# Designing a minibinder against bacterial thioredoxin

The target is a bacterial thioredoxin: MLELTKDNFEKEVTKSEGLVVVDFWSESCDRCLEIMPDVKELAENYSDSAKFAKLDIKGNRRLAIGQKVLGLPSIVFYKDGEKVEHLSGEDLEIEDIENTLNEMI

The starting binder has 72 residues: QYEMDLENPEDREIFKQMVILYHELLADPKKSDKEKAHILMEVVLDFPNLFYYPSARRFVRDVIEFYRRATQ

Predicted starting complex, target first:
């Protein structure tokens, strides 16, 4: 999965055409770490349909707030640079992410 | 941890967004008050110098008070 920073976020997400799925995470977020392997598997399975990327909010909290992300985990869907869906919460399941993804393909 | 500079326009905009998101989070029916409180306290602790700005001090106090009520 592509690693996002404040330096490439605009190019890779908000100025990118198509479907981009951004995984906002941190190493202190246990649920984020639990689902990350499954998100990476989704990224491989849907590589022809969507770009998956991740943003570590440690060191990027301003960027996360700018994207309207407060709590983790947060999986945010962008289509042609516009935020179209935001899944969040400690009860987030990989099925929620995949179902949402399939609605947009 | 981050040092917020509310004299900087970009940081002022981020703080305004933080306040908007705080109100949206409080209104979210899908999260418990405990989950909301932990989210908000993490944000406040990431920007500890906000308390020194009179314009942001009320926000910091409101978050701390909410946290105490929701986790007590």
């Amino acid at each position: 999965m592509l690693e996002l920073t404040k330096d490439n976020f605009e190019k890779e997400v908000t100025k990118s055409e198509g479907l981009v799925v951004v995984d906002f995470w941190s190493e202190s977020c246990d649920r984020c770490l639990e689902i990350m392997p499954d998100v990476k598997e989704l990224a491989e399975n849907y590589s022809d349909s969507a770009k998956f990327a991740k943003l570590d909010i440690k060191g990027n909290r301003r960027l996360a707030i700018g994207q309207k992300v407060l709590g983790l985990p947060s999986i945010v869907f962008y289509k042609d640079g516009e935020k179209v869906e935001h899944l969040s919460g400690e009860d987030l399941e990989i099925e929620d992410i995949e179902n949402t993804l399939n609605e947009m393909i | 941890q981050y040092e917020m500079d509310l004299e900087n326009p970009e940081d002022r905009e981020i703080f305004k967004q933080m306040v908007i998101l705080y109100h949206e989070l409080l209104a979210d029916p899908k999260k418990s008050d405990k989950e909301k409180a932990h989210i908000l306290m993490e944000v406040v602790l990431d920007f500890p110098n906000l308390f020194y700005y009179p314009s942001a001090r009320r926000f910091v106090r409101d978050v701390i008070e909410f946290y105490r009520r929701a986790t007590q």

At one side of the site, a target helix presents the positively charged R61 and R62, followed by the hydrophobic I65. A loop continues through K68, L70, G71 and L72, and nearby lie S88, G89 and the acidic E90 and D91. The binder faces this surface with its first two helices and adjoining loops.

Every structure here, and every gain, loss or tie, is a computational estimate, not a measurement. Each step mutates the incumbent, meaning the best design so far. Mutations always refer to the binder.

## The helices facing target I65 and L70

Step 1 combines E3N, I14K, Q17K and E65R, and is predicted to diminish binding sharply. In the starting design, binder I14 and Q17 lie against target I65, and also against R62 and K68 respectively. Lysines here would bring positive charge to an already positive surface. However, the variant has no reliable pose, and no single mutation can be blamed.

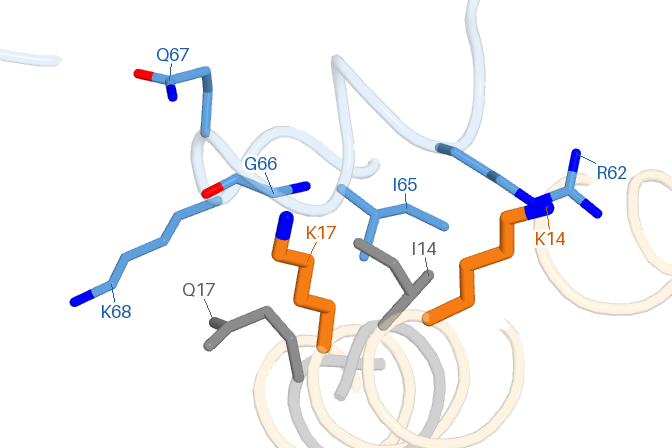
I14K and Q17K laid onto the earlier pose near target R62, I65 and K68, with old side chains gray, new ones orange and target residues blue. Each close-up shows one of several predicted models, with close polar atoms joined by dashes; the description keeps to bonds found in a majority of the models.

For step 2, I39M, the prediction is diminished binding. Isoleucine in helix 2 rests on target L70 and G71, whereas methionine meets G71 and L72, and binder Q17 loses its packing too. The branched side chain may fit better beside L70. The starting design remains the incumbent.

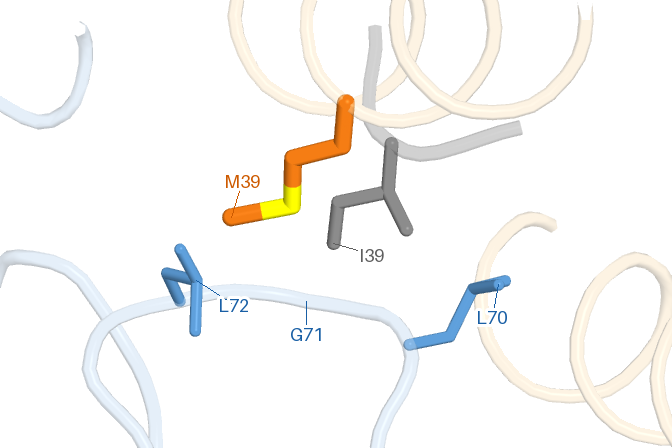
I39M with target L70, G71 and L72.

Step 3, M18P, is predicted to diminish binding greatly. Binder M18 covers target I65 from helix 1, and with proline no convincing complex forms in the model. Proline lacks a backbone amide hydrogen, so it probably disturbs the helix as well as shortening the side chain.

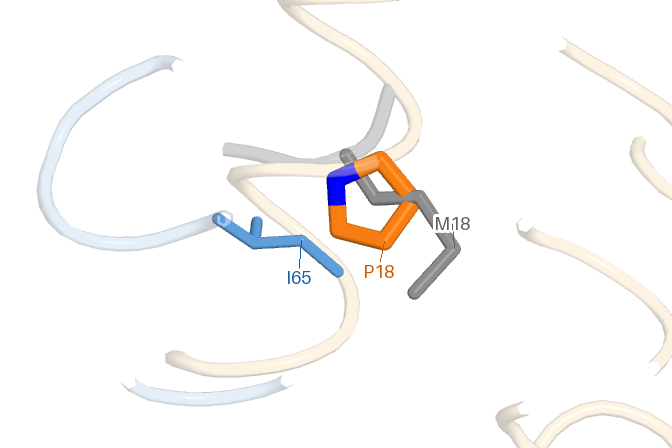
M18P laid onto the earlier pose beside target I65.

With I14F in step 4, predicted binding falls steeply. Phenylalanine still lies against target R62 and I65, but binder Y2 and E3 lose hydrogen bonds to target I57 and R62 respectively. The larger ring may displace the binder's N-terminal loop.

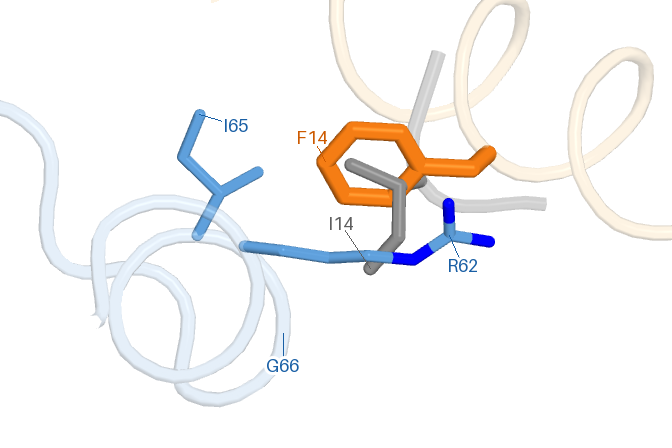
I14F with target R62, I65 and G66.

## The rim from target R62 to E90

Step 5 brings together Y2T, M18L, E35N and F47W, which are predicted to boost binding. Binder T2 gives up the tyrosine's hydrogen bonds to the target backbone and only grazes R62. L18 keeps the contact with target I65, and W47, like the phenylalanine, lies across target R61, R62 and I65. N35 removes a negative charge beside target E90 and hydrogen-bonds to it.

Relief of that repulsion is a plausible benefit, though this step cannot apportion credit. All four mutations enter the new incumbent.

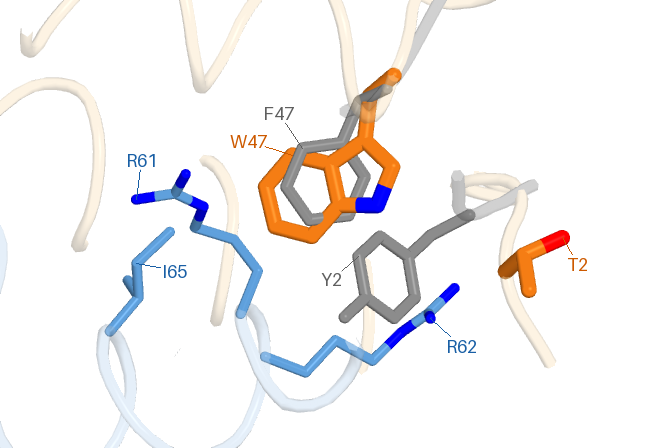
Y2T and F47W near target R61, R62 and I65, with the old binder laid onto the new pose.

Step 6 makes I14F, L21N, K30E and E42D, and a large loss of binding is predicted. No dependable pose remains. Binder L21 had covered target I65, K68 and L70, a job poorly suited to polar asparagine. E42 had reached target S28 and R61, which a shorter aspartate may miss, and E30 would put an acid near target D91. I14F was also unfavorable alone.

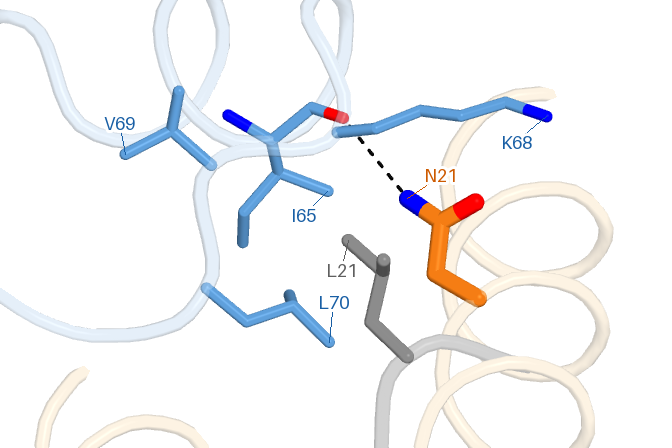
L21N with target I65, K68, V69 and L70.

D11N, step 7, is predicted to diminish binding severely. Binder D11 in helix 1 forms a salt bridge with target R62, and the variant cannot be placed with confidence. Asparagine is nearly the same size but neutral, which suggests that the charge itself matters.

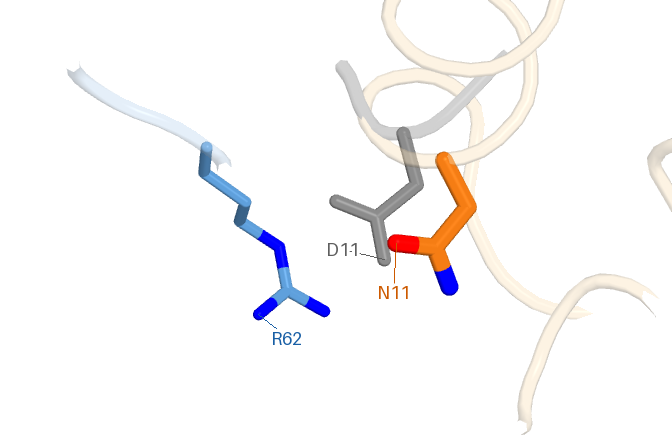
D11N laid onto the earlier pose beside target R62.

## The hydrophobic center and its edge

Step 8 introduces L40K and is predicted to diminish binding markedly, leaving the pose uncertain. Binder L40 only brushes target L70, so lost contact explains little. A charge here may instead upset the packing between the binder's own helices.

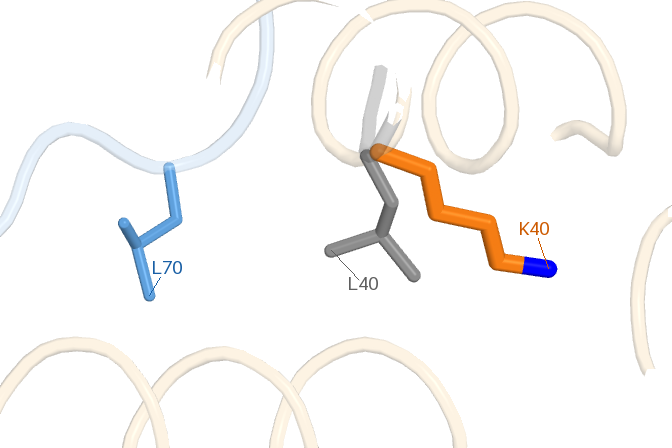
L40K beside target L70.

In step 9, V43A brings a large predicted drop in binding. Alanine still touches target R61, as valine does, but the binder shifts. Its L21 leaves target I65 and K68, and its L25 leaves L70. Valine's bulk in helix 2 seems to help hold helix 1 in position.

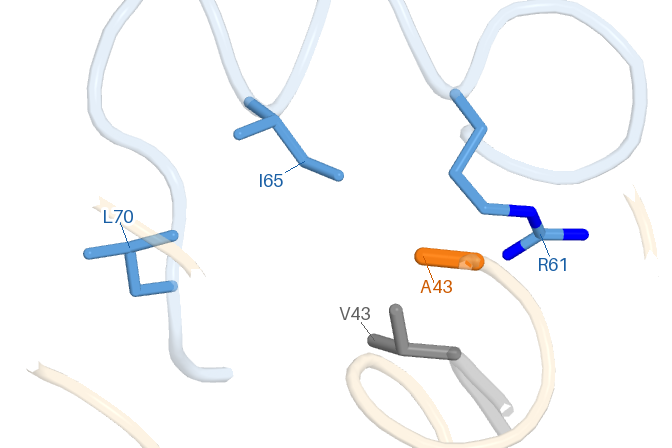
V43A with target R61, I65 and L70.

Step 10, K31S, is predicted to boost binding. Binder K31, in the loop between the helices, only skims target S88 and G89. Serine hydrogen-bonds to the backbone of target E90, and binder K30 gains a hydrogen bond to the backbone of target S88. Binder L18 and L25 also gain packing on target L70 and G71 respectively, although Q17 loses its packing and N35 its hydrogen bond.

A short polar side chain apparently lets the loop settle against the target. K31S joins the incumbent.

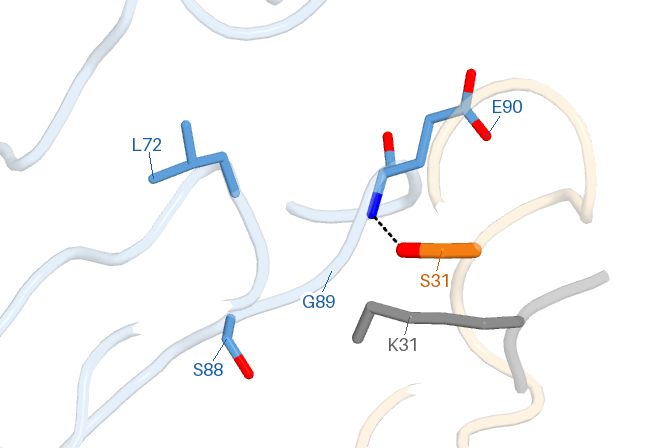
K31S with target L72, S88, G89 and E90.

## The loop at target E90 and its flanking helices

Together, D11G, L25V, S32N and D46N in step 11 are predicted to diminish binding sharply, with no trustworthy pose. Binder D11 and D46 had supplied the charges that pair with target R62 and R61. L25 had rested on target L70 and G71, and S32 had hydrogen-bonded to target E90. Given step 7, losing D11 might be enough by itself.

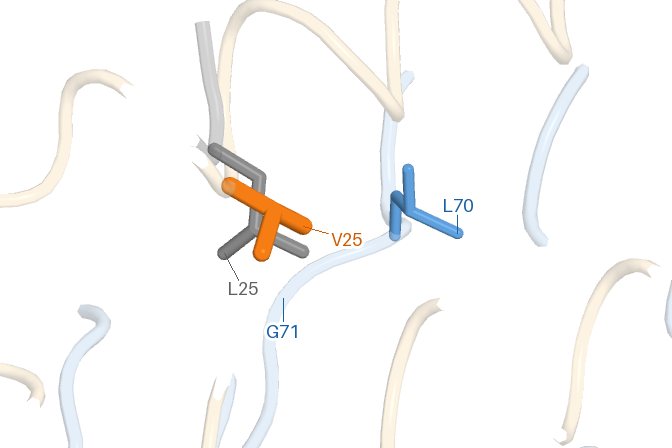
L25V laid onto the earlier pose near target L70 and G71.

Step 12 tries E3Y, S31R, N35D and V43W, and predicted binding diminishes. Binder Y3 retains its backbone hydrogen bond to target R62. R31 hydrogen-bonds to target L72 and S88, and W43 spreads over target R61, I65 and L70. Yet serine's bond to the target E90 backbone disappears, as does that of binder K30, and D35 puts a negative charge back beside E90. New contacts need not make up for those they displace, so the incumbent stands.

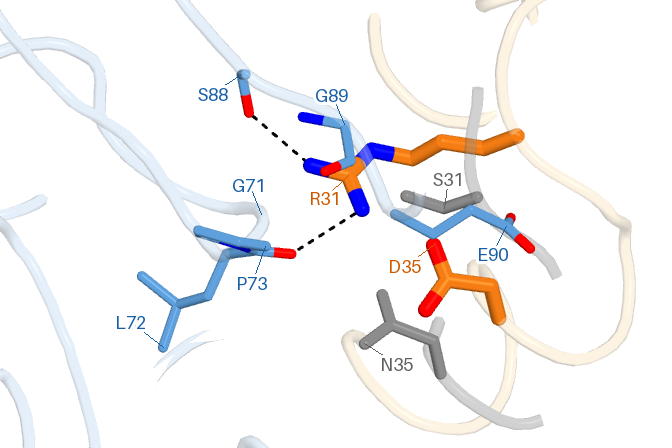
S31R and N35D with target G71, L72, S88, G89 and E90.

Step 13, D46E, is predicted to leave binding essentially unchanged. Glutamate preserves the salt bridge with target R61 and adds a hydrogen bond to the backbone of target G59. Either acid seems to serve, and the incumbent keeps D46.

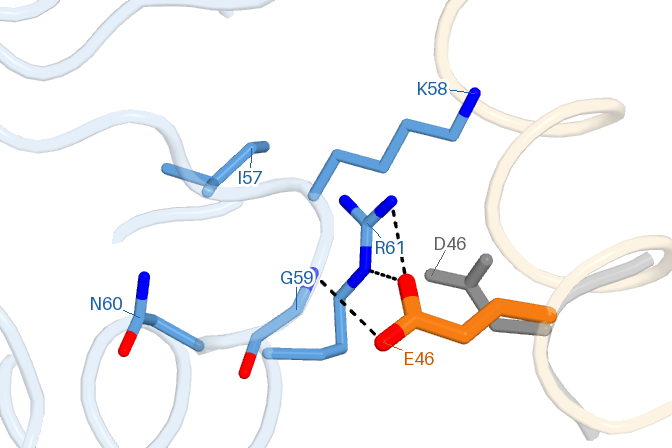
D46E with target G59, N60 and R61.

E3R, L25A, S31K and S32A make up step 14, which is predicted to diminish binding greatly. Binder R3 keeps the backbone bond to target R62, but A25, K31 and A32 make no lasting contact. Binder K30 also loses its bonds to target S88 and E90. The loop appears to lose much of its hold, consistent with step 10.

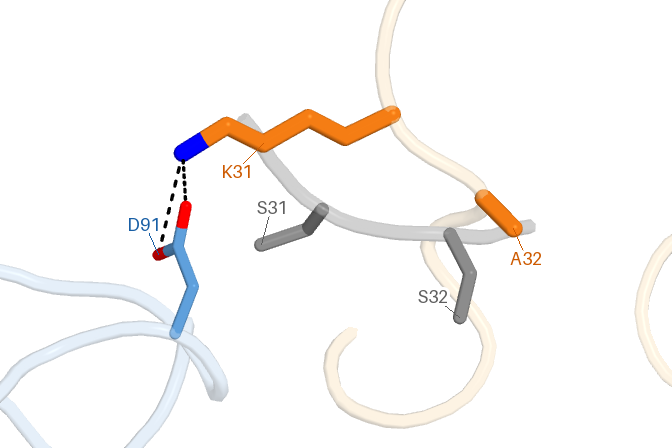
S31K and S32A near target D91, with the old binder laid onto the new pose.

## Around target L70 and R62

For step 15, with Q1L, L18A, Y22W and I39E, the model predicts much weaker binding and finds no settled pose. Alanine would cover less of target I65 and L70 than binder L18 does. Glutamate would place a charge where binder I39 meets target L70, G71 and L72. Both are plausible causes, but the other two mutations may contribute.

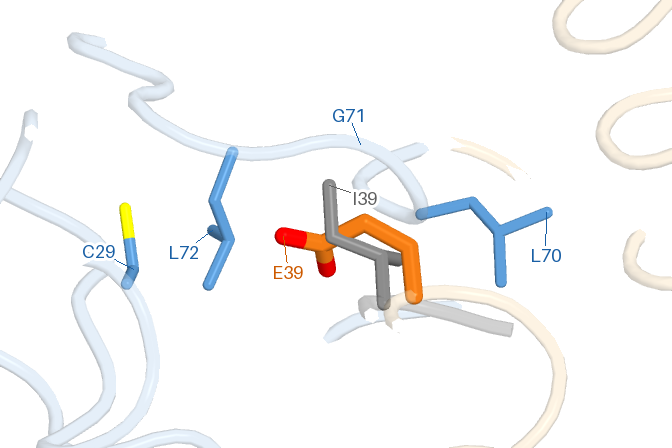
I39E with target C29, L70, G71 and L72.

Step 16, L18M, makes little difference to predicted binding. Methionine keeps leucine's contact with target I65, though not with L70. Both hydrophobic side chains appear adequate, suggesting that M18L was not the main source of the gain in step 5. L18 stays.

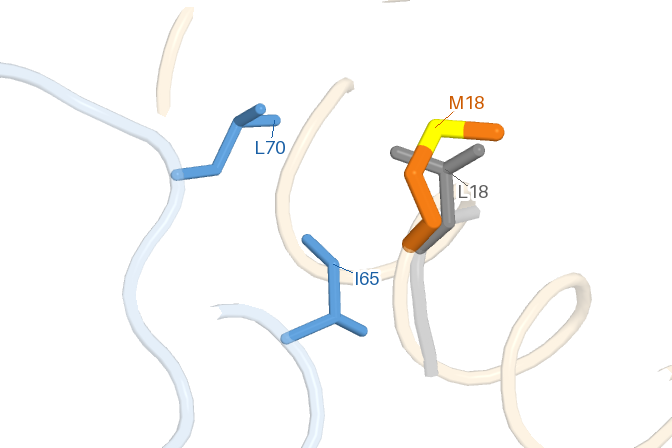
L18M with target I65 and L70.

Step 17 combines M4L, L21A, S31G and I39L, and is predicted to diminish binding substantially. Binder L4, like the methionine, only grazes target R62. A21 keeps target L70 but loses I65 and K68, and G31 lacks serine's hydrogen bond to target E90. L39 misses target L70, much as methionine did. These losses cannot be weighed separately.

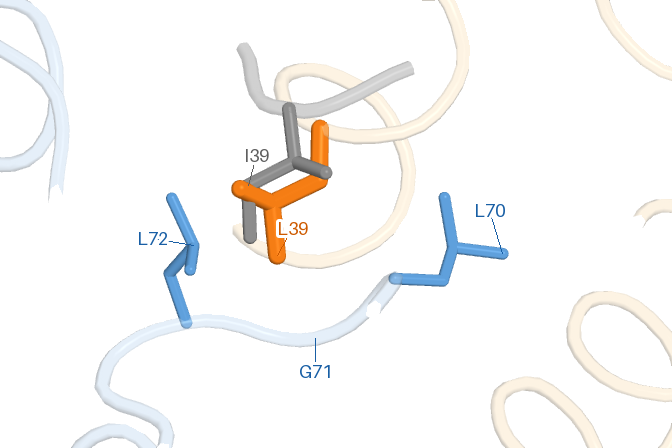
I39L with target L70, G71 and L72.

T2A in step 18 is predicted to be about neutral for binding. Binder T2 makes only marginal contact with target R62, while alanine bonds to it through the backbone. The threonine side chain probably contributes little, but with no clear gain the incumbent retains it.

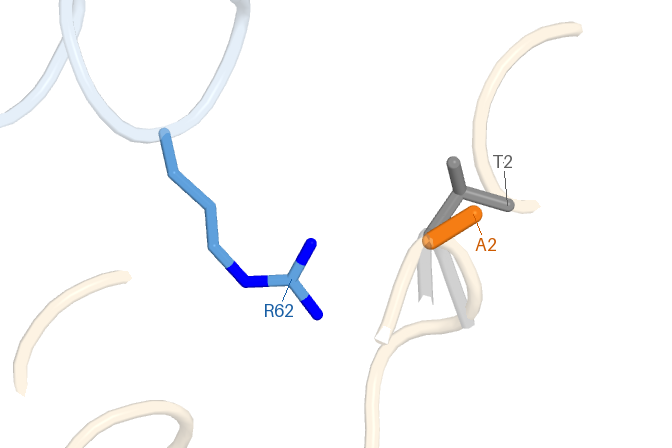
T2A beside target R62.

## The whole interface

The best design is the incumbent from step 10, carrying Y2T, M18L, K31S, E35N and F47W. It has a confidently modelled interface and is predicted to bind far better than the starting design.

Its sequence is: QTEMDLENPEDREIFKQLVILYHELLADPKSSDKNKAHILMEVVLDWPNLFYYPSARRFVRDVIEFYRRATQ

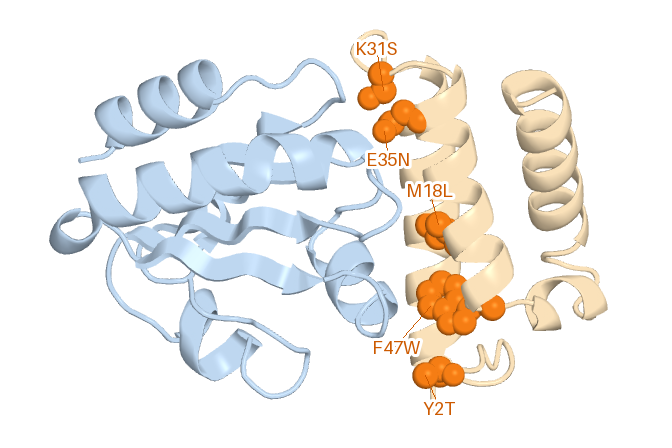
The final complex, with the target pale blue, the binder pale orange and side chains that differ from the start as orange spheres.

The predictions favor a binder that covers target I65 and L70 with medium-sized hydrophobic side chains. In this scaffold these are I14, leucine or methionine at 18, L21, L25 and I39, with V43 apparently steadying the arrangement and W47 lying over the target helix. Fit matters, since phenylalanine at 14, methionine at 39 and alanine at 43 each lower predicted binding.

Around that center, the predictions favor acids facing the target's arginines: binder D11 for R62, and E42 plus either acid at 46 for R61. At target E90 they favor small, neutral, polar residues, most clearly binder S31, alongside S32 and N35, with K30 bonding to the target backbone.

The changes to avoid are neutralizing binder D11, putting proline at 18 and placing a charge at 40. On the less direct evidence of combined mutations, the predictions also disfavor an acid next to target E90, and small or charged side chains over the hydrophobic center.